# Side-chain substitutions in a minibinder against a Pseudomonas DUF2511 protein

The starting design was a 91-residue minibinder, modelled with its β-strands and nearby loops against a DUF2511 domain-containing protein from Pseudomonas.

Target sequence: MKRMTLSIVVLAMLASGVCGAERKSLKVSSKDYGDDWPFTVASVDLLCFGPSPKALARTSDGTVYALSGSARSHAKDHGWSDGEDITKPNPTMPSIKMDYSDIVQRAQALCGDA

Starting design: QESVEERMLRILRRIQRRLADLGYRIASIQIYPNALFAVLVPDPDDPDNRLIVNLQIRGDGTIRASIWKKDGSGKYARVDDGNPDLDLSNI

Predicted structure:
Amino acid sequence: MKRMTLSIVVLAMLASGVCGAERKSLKVSSKDYGDDWPFTVASVDLLCFGPSPKALARTSDGTVYALSGSARSHAKDHGWSDGEDITKPNPTMPSIKMDYSDIVQRAQALCGDA
Amino acid sequence: QESVEERMLRILRRIQRRLADLGYRIASIQIYPNALFAVLVPDPDDPDNRLIVNLQIRGDGTIRASIWKKDGSGKYARVDDGNPDLDLSNI
Repeated sequence: MKRMTLSIVVLAMLASGVCGAERKSLKVSSKDYGDDWPFTVASVDLLCFGPSPKALARTSDGTVYALSGSARSHAKDHGWSDGEDITKPNPTMPSIKMDYSDIVQRAQALCGDA
Repeated sequence: QESVEERMLRILRRIQRRLADLGYRIASIQIYPNALFAVLVPDPDDPDNRLIVNLQIRGDGTIRASIWKKDGSGKYARVDDGNPDLDLSNI
């Protein structure tokens, strides 16, 4: 009489890592904006910090720039650089920079994914 | 049919009403085909806290607004959060 051999049960591996939500980022570039592109670099990664959303841009060297008033007011605490340092002068009123309000809104939307 | 200039002025009026609650009044407006710049001044006793409101036509035909204020170095920096007709908490 032949008994079937029980195979050793393989330990169930945790199939889900704790996949913290991947940090959301959005690459934007001058190709998407043409003449409306406001930055002195060709592309940035948009980021968002906090539940009170703070718009950020990261350049290819890894430097993170504050893009919004709320981000700028917290920049010292987070080590963020000033986004005005990478923004082109306004061609009509050079004392201010080019408008990037739509880019701020796109960055802030990354926080709303909660 | 509302012109680009009329649209910019309508948006400026919405922003101005909210800035008036913070003590700012329009001192001047400069209008260009694709942009508007308004200088707003606070109470006469605080002349260094003036603001520049910029309205800009984008390539898609939408109008975007931004608000600029001098920082501690004397340079203008953006102080709004991308929707100044809705949220001025950082002014």

The binder's Tyr32, Phe37, Ile52, Asn54, Trp68 and Tyr76 lay against a target loop carrying Thr92, Met93 and Ile96. Its Arg58 and Arg78 met target aspartates, and the loop around its Asp81 reached the target helix beginning at Gly69.

Every structure and binding effect described here came from prediction, and none was measured. Each round modified the best design up to that point, called the reference.

## 1. Ala65→Glu

The binder's Ala65, on the fourth strand, formed a backbone hydrogen bond to target Ser101. With glutamate there, the design came out far behind in the prediction and could not be placed reliably. The added negative charge may have been repelled by the target's nearby Asp99.

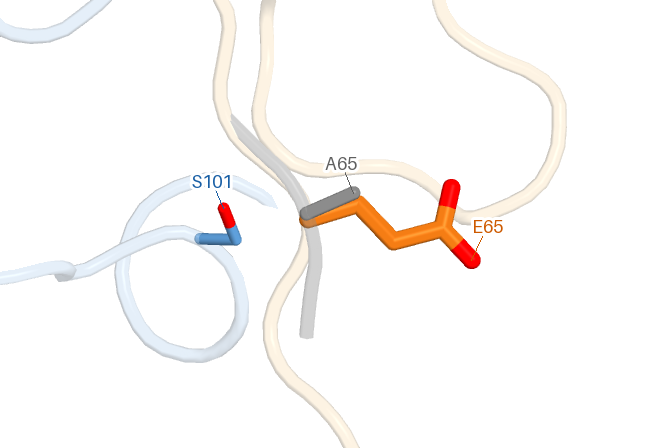
Close-up of Ala65→Glu beside target Ser101, with the old side chain in gray, the new one in orange and the target in blue. The close-ups each come from a single predicted structure, whose polar contacts are dashed; the text follows the consensus of the predictions, so the two can differ.

## 2. Trp68→Arg and Tyr76→Trp

The binder's Trp68, on the fourth strand, rested against target Glu84, Ile96 and Lys97, while Tyr76, on the fifth, also touched Ile96. The double substitution was predicted to bind far more weakly, with no dependable pose. Arginine may have suited the nonpolar Ile96 and positive Lys97 poorly, but the two effects could not be separated.

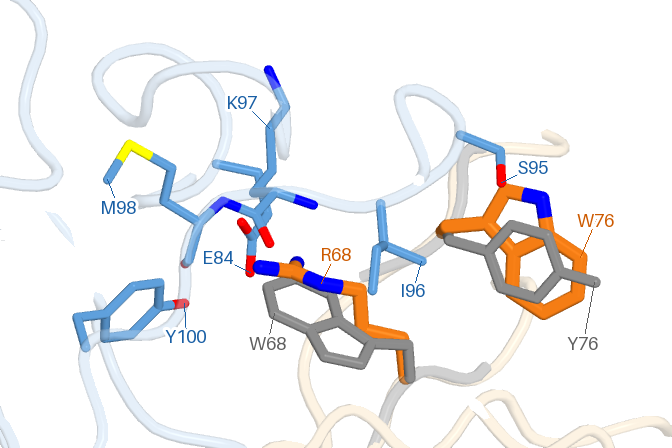
Trp68→Arg and Tyr76→Trp near target Glu84, Ile96 and Lys97.

## 3. Arg58→Glu

From the binder's third strand, Arg58 formed salt bridges with target Asp36, Asp99 and Asp102 and hydrogen-bonded to the backbone of the first two. The charge reversal underperformed severely in silico, leaving the binding mode uncertain. A carboxylate among these aspartates probably turned attraction into repulsion.

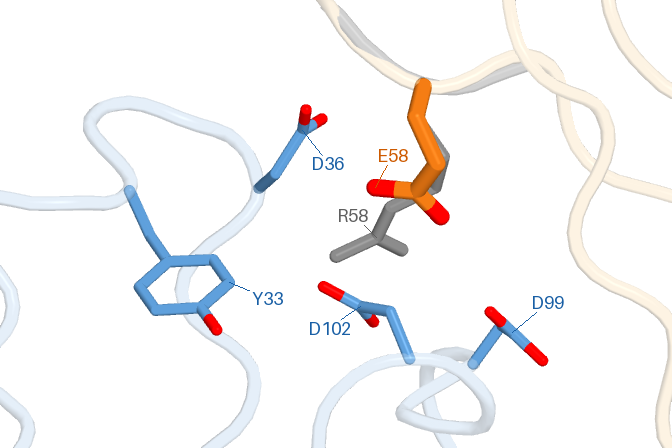
Arg58→Glu with target Asp36, Asp99 and Asp102.

## 4. Gly82→Ser

Gly82, in a binder loop, made a backbone hydrogen bond to target Gln105. Serine was predicted to boost binding, and the variant became the reference.

Ser82 packed against target Gly69, as did the binder's Asp81. Elsewhere, binder Gln56 gained a hydrogen bond to target Asn90, and binder Arg64 settled against target Asp99. In exchange, the binder's Arg78 stopped packing on target Tyr100 and Ser101, and its Asp80 lost a backbone hydrogen bond to Gly69. Serine may have steadied the loop, although the benefit could not be traced to any one contact.

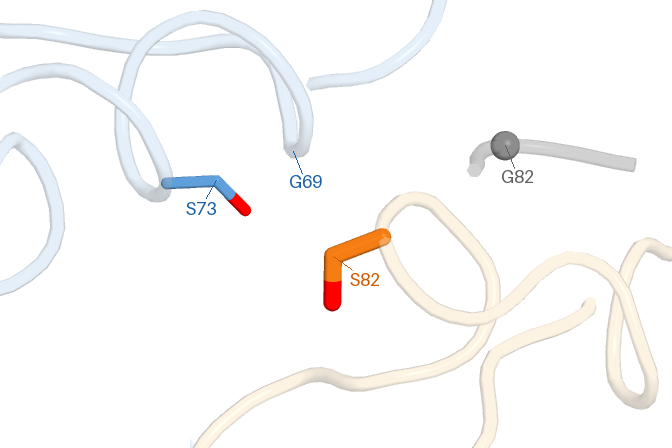
Gly82→Ser beside target Gly69 and Ser73.

## 5. Asp81→Lys

In the same binder loop, Asp81 lay against target Gly69, hydrogen-bonded to its backbone and formed a salt bridge with target Arg72. Lysine fell far behind in the prediction, and no trustworthy complex emerged. It probably disfavored this site because it brought a positive charge toward Arg72 and the start of a helix, where negative groups are generally preferred.

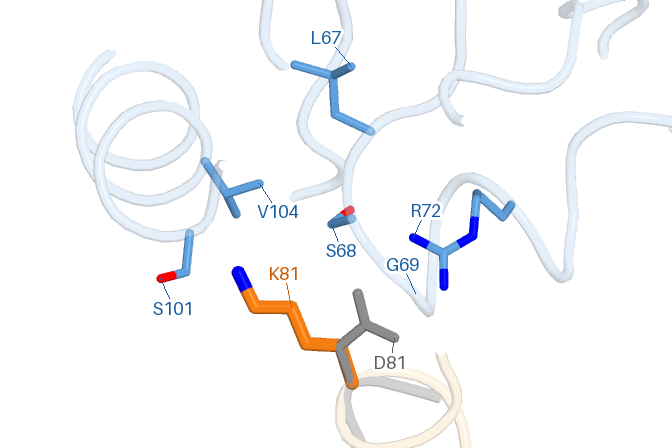
Asp81→Lys near target Ser68, Gly69 and Arg72.

## 6. Trp68→Gln

The ring of binder Trp68 now covered target Ile96 and Lys97. Glutamine was predicted to diminish binding sharply and left the pose unresolved. Since a neutral replacement failed here on its own, the loss of the broad aromatic surface offered an explanation that also fitted the arginine variant in round 2.

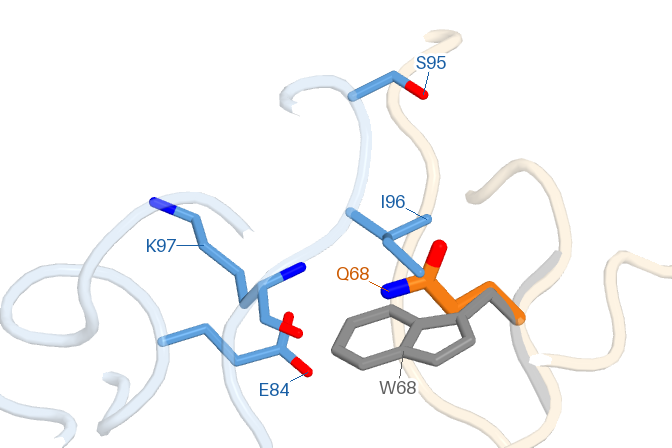
Trp68→Gln with target Ile96 and Lys97.

## 7. Tyr76→Trp and Arg78→Leu

On the binder's fifth strand, Tyr76 touched target Ser95 and Ile96. Arg78 made backbone hydrogen bonds to target Arg72 and Glu84 and a salt bridge with Asp99. The pair heavily underperformed the reference in silico, without a reliable placement. Leucine could not have kept the salt bridge, but the bulkier tryptophan, present in round 2 as well, may have contributed.

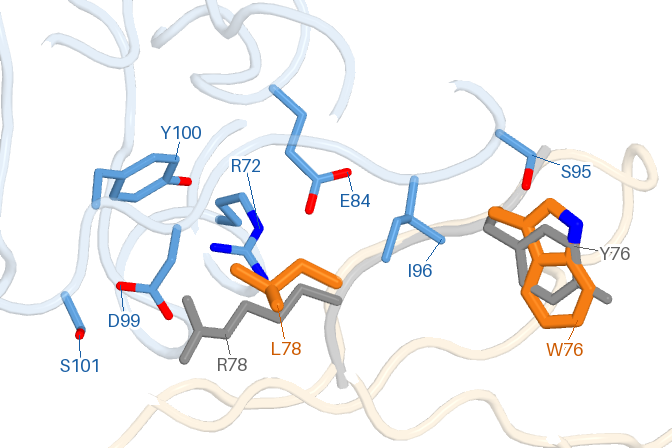
Tyr76→Trp and Arg78→Leu near target Arg72, Glu84, Ile96 and Asp99.

## 8. Arg64→Ile

Arg64, on the binder's fourth strand, leaned against target Asp99. The isoleucine variant was predicted to bind much more weakly, and its position on the target was uncertain. A short, branched hydrocarbon presumably complemented this acidic surface less well than a long, positive side chain.

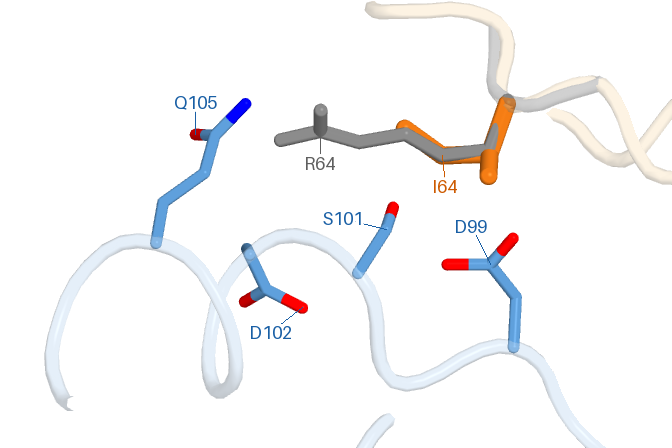
Arg64→Ile beside target Asp99, Asp102 and Gln105.

## 9. Ile52→Met and Gly59→Asn

The binder's Ile52, on the third strand, contacted target Met93, and the loop residue Gly59 formed a backbone hydrogen bond to target Asp36. Together, the substitutions came out far behind in the prediction, with no credible pose. The earlier contacts did not explain the loss or show which change caused it.

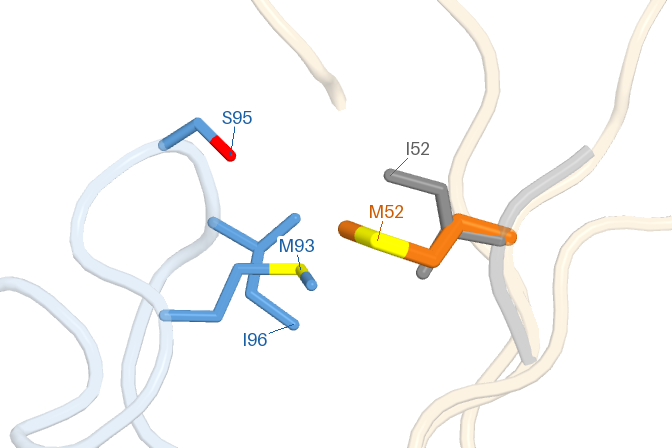
Ile52→Met with target Met93, Ser95 and Ile96.

## 10. Asp60→Glu and Arg78→Gln

Asp60, in a binder loop, only grazed target Asp36, whereas binder Arg78 had its backbone hydrogen bonds and its salt bridge to target Asp99. Predicted binding diminished greatly, and the complex was poorly defined. As in round 7, position 78 had lost its positive charge. That was a plausible common cause, although neither round changed Arg78 alone.

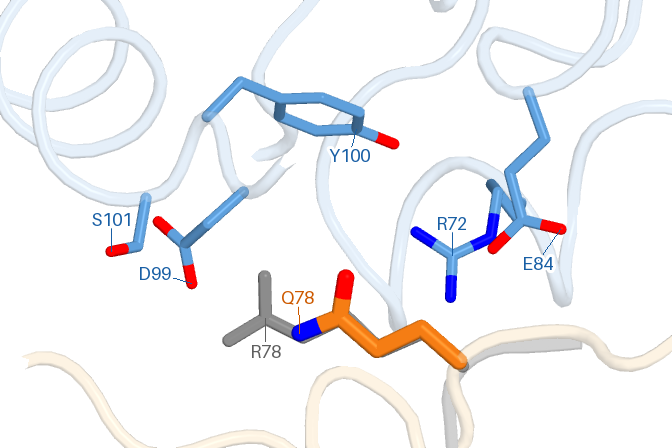
Arg78→Gln near target Arg72, Glu84 and Asp99.

## 11. Ala65→Ile and Ser66→Ala

The binder's Ala65 and Ser66, neighbors on the fourth strand, had only marginal contact with target Asp99. This variant underperformed by a wide margin in silico and yielded no convincing pose. Both glutamate and isoleucine enlarged position 65, so crowding may have mattered in this round and the first. The lost Ser66 hydroxyl could also have played a part.

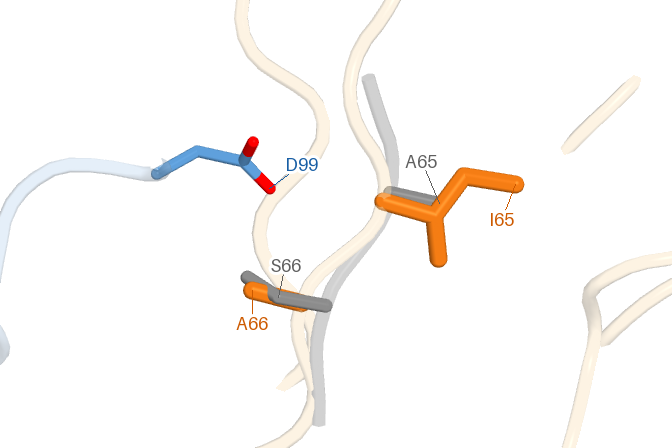
Ala65→Ile and Ser66→Ala beside target Asp99.

## 12. Arg58→Asn

The binder's Arg58 now hydrogen-bonded to the backbones of target Asp36 and Asp99, packed against Asp36 and formed a salt bridge with Asp102. Asparagine was predicted to bind far more weakly, again without a settled pose. Repulsion alone therefore seemed insufficient to explain round 3: the site apparently needed positive charge, reach or both.

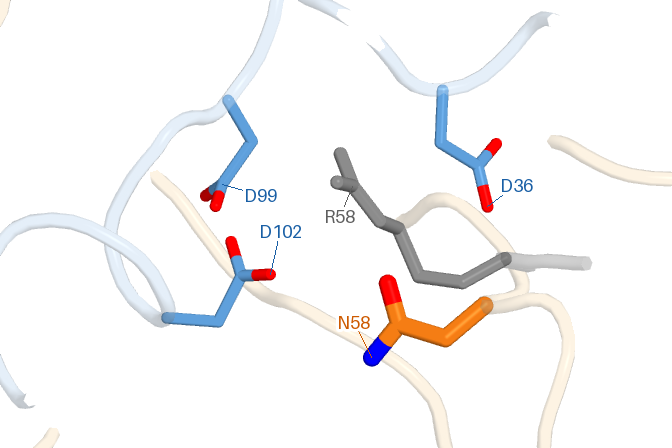
Arg58→Asn with target Asp36, Asp99 and Asp102.

## 13. Arg58→Lys and Gly59→Arg

Binder Arg58 held the contacts just described, and the adjacent Gly59 offered a backbone hydrogen bond to target Asp36. The double substitution outperformed the reference in silico and replaced it.

Lys58 retained the hydrogen bond to the Asp99 backbone and formed salt bridges with both Asp99 and Asp102. Arg59 kept the backbone bond to Asp36, packed against it and target Tyr33, and hydrogen-bonded to the Tyr33 backbone. Binder Ile52 also reached target Ile96, while binder Arg64 gained packing on Asp102 and a hydrogen bond to target Gln105. The contacts of binder Gln56 with Asn90 and Ser82 with Gly69 were lost. Sharing the acidic patch between two positive side chains probably helped, though neither substitution was tested alone.

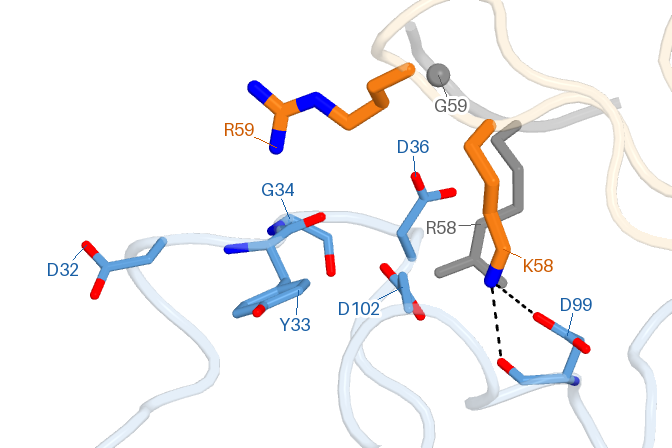
Arg58→Lys and Gly59→Arg near target Tyr33, Asp36, Asp99 and Asp102.

## 14. Tyr32→Gln

On the binder's first strand, Tyr32 rested against target Thr92. Glutamine came out about level in the prediction, and the reference kept its tyrosine. Gln32 still packed on Thr92, suggesting that this contact did not require an aromatic ring.

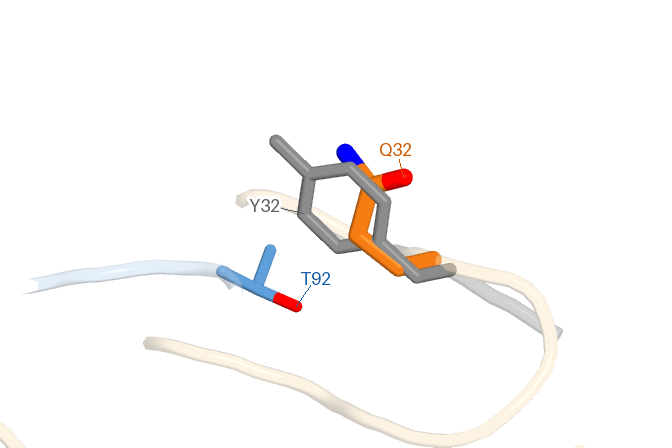
Tyr32→Gln beside target Thr92.

## 15. Tyr32→Asn and Arg64→Ser

Binder Tyr32 touched target Thr92, while binder Arg64 lay across target Asp99 and Asp102 and hydrogen-bonded to Gln105. The pair was predicted to diminish binding substantially. Asn32 scarcely reached Thr92, and Ser64 made only a hydrogen bond to Asp99. A new hydrogen bond from binder Arg78 to target Ser101 did not compensate. Round 8 made the loss of Arg64 the likelier cause, but shortening position 32 may have added to it.

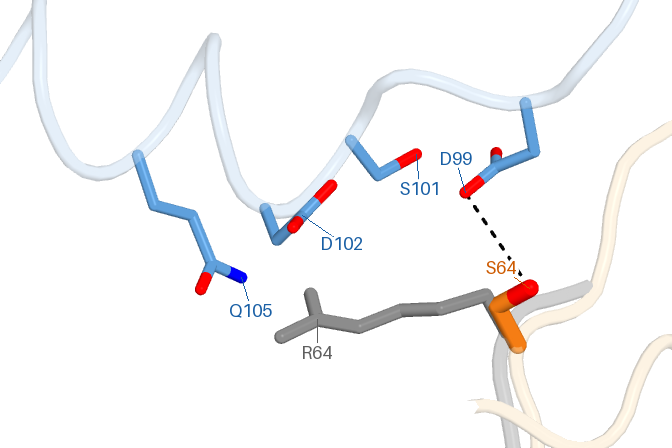
Arg64→Ser with target Asp99, Asp102 and Gln105.

## 16. Ala77→His

Ala77, on the binder's fifth strand, just brushed target Glu84. The histidine variant was predicted to bind more tightly and became the reference. His77 hydrogen-bonded to Glu84, and the binder's Arg78 regained a backbone hydrogen bond to target Arg72. The imidazole probably supplied a donor within reach of a carboxylate that alanine could not engage.

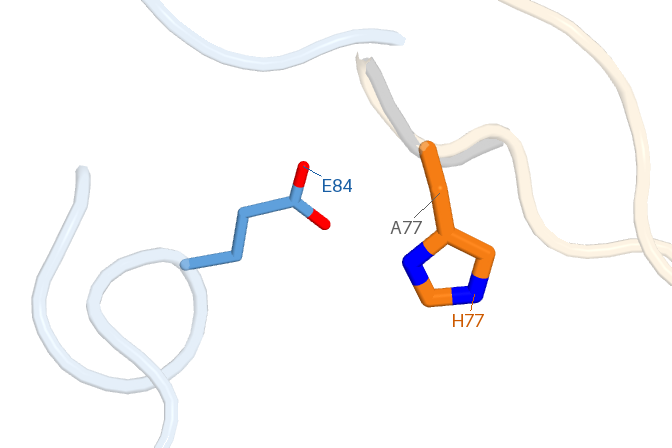
Ala77→His beside target Glu84.

## The final design and the target's preferences

The best design carried Arg58→Lys, Gly59→Arg, Ala77→His and Gly82→Ser. It far outperformed the starting design in silico, and its interface was predicted with confidence.

Final design: QESVEERMLRILRRIQRRLADLGYRIASIQIYPNALFAVLVPDPDDPDNRLIVNLQIKRDGTIRASIWKKDGSGKYHRVDDSNPDLDLSNI

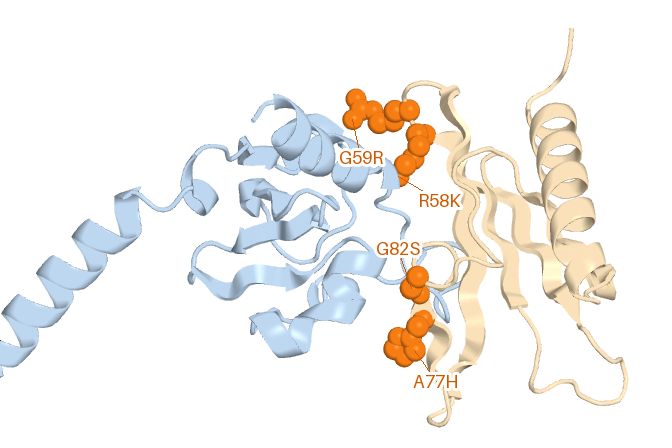
The final complex, with the target in pale blue, the binder in pale orange and the side chains that differ from the start as orange spheres.

Above all, the predictions favored long, positive side chains facing the target's Asp36, Asp99 and Asp102. Binder positions 58 and 64 gave the clearest evidence, with support from combined substitutions at 59 and 78. Near the target's Met93 and Ile96, they favored keeping binder Trp68; the binder's Phe37, Ile52 and Tyr76 also packed there but were never changed individually. At the edges, the preferred binder residues were aspartate at 81 opposite target Arg72, serine at 82 beside target Gly69, and a hydrogen-bonding histidine at 77 for target Glu84. Binder position 32 accepted either tyrosine or glutamine.

The changes to avoid in the binder, on these predictions, were acidic or short neutral residues at 58, loss of the arginine at 64, a positive charge at 81, a polar replacement for Trp68 and, more tentatively, extra bulk at 65.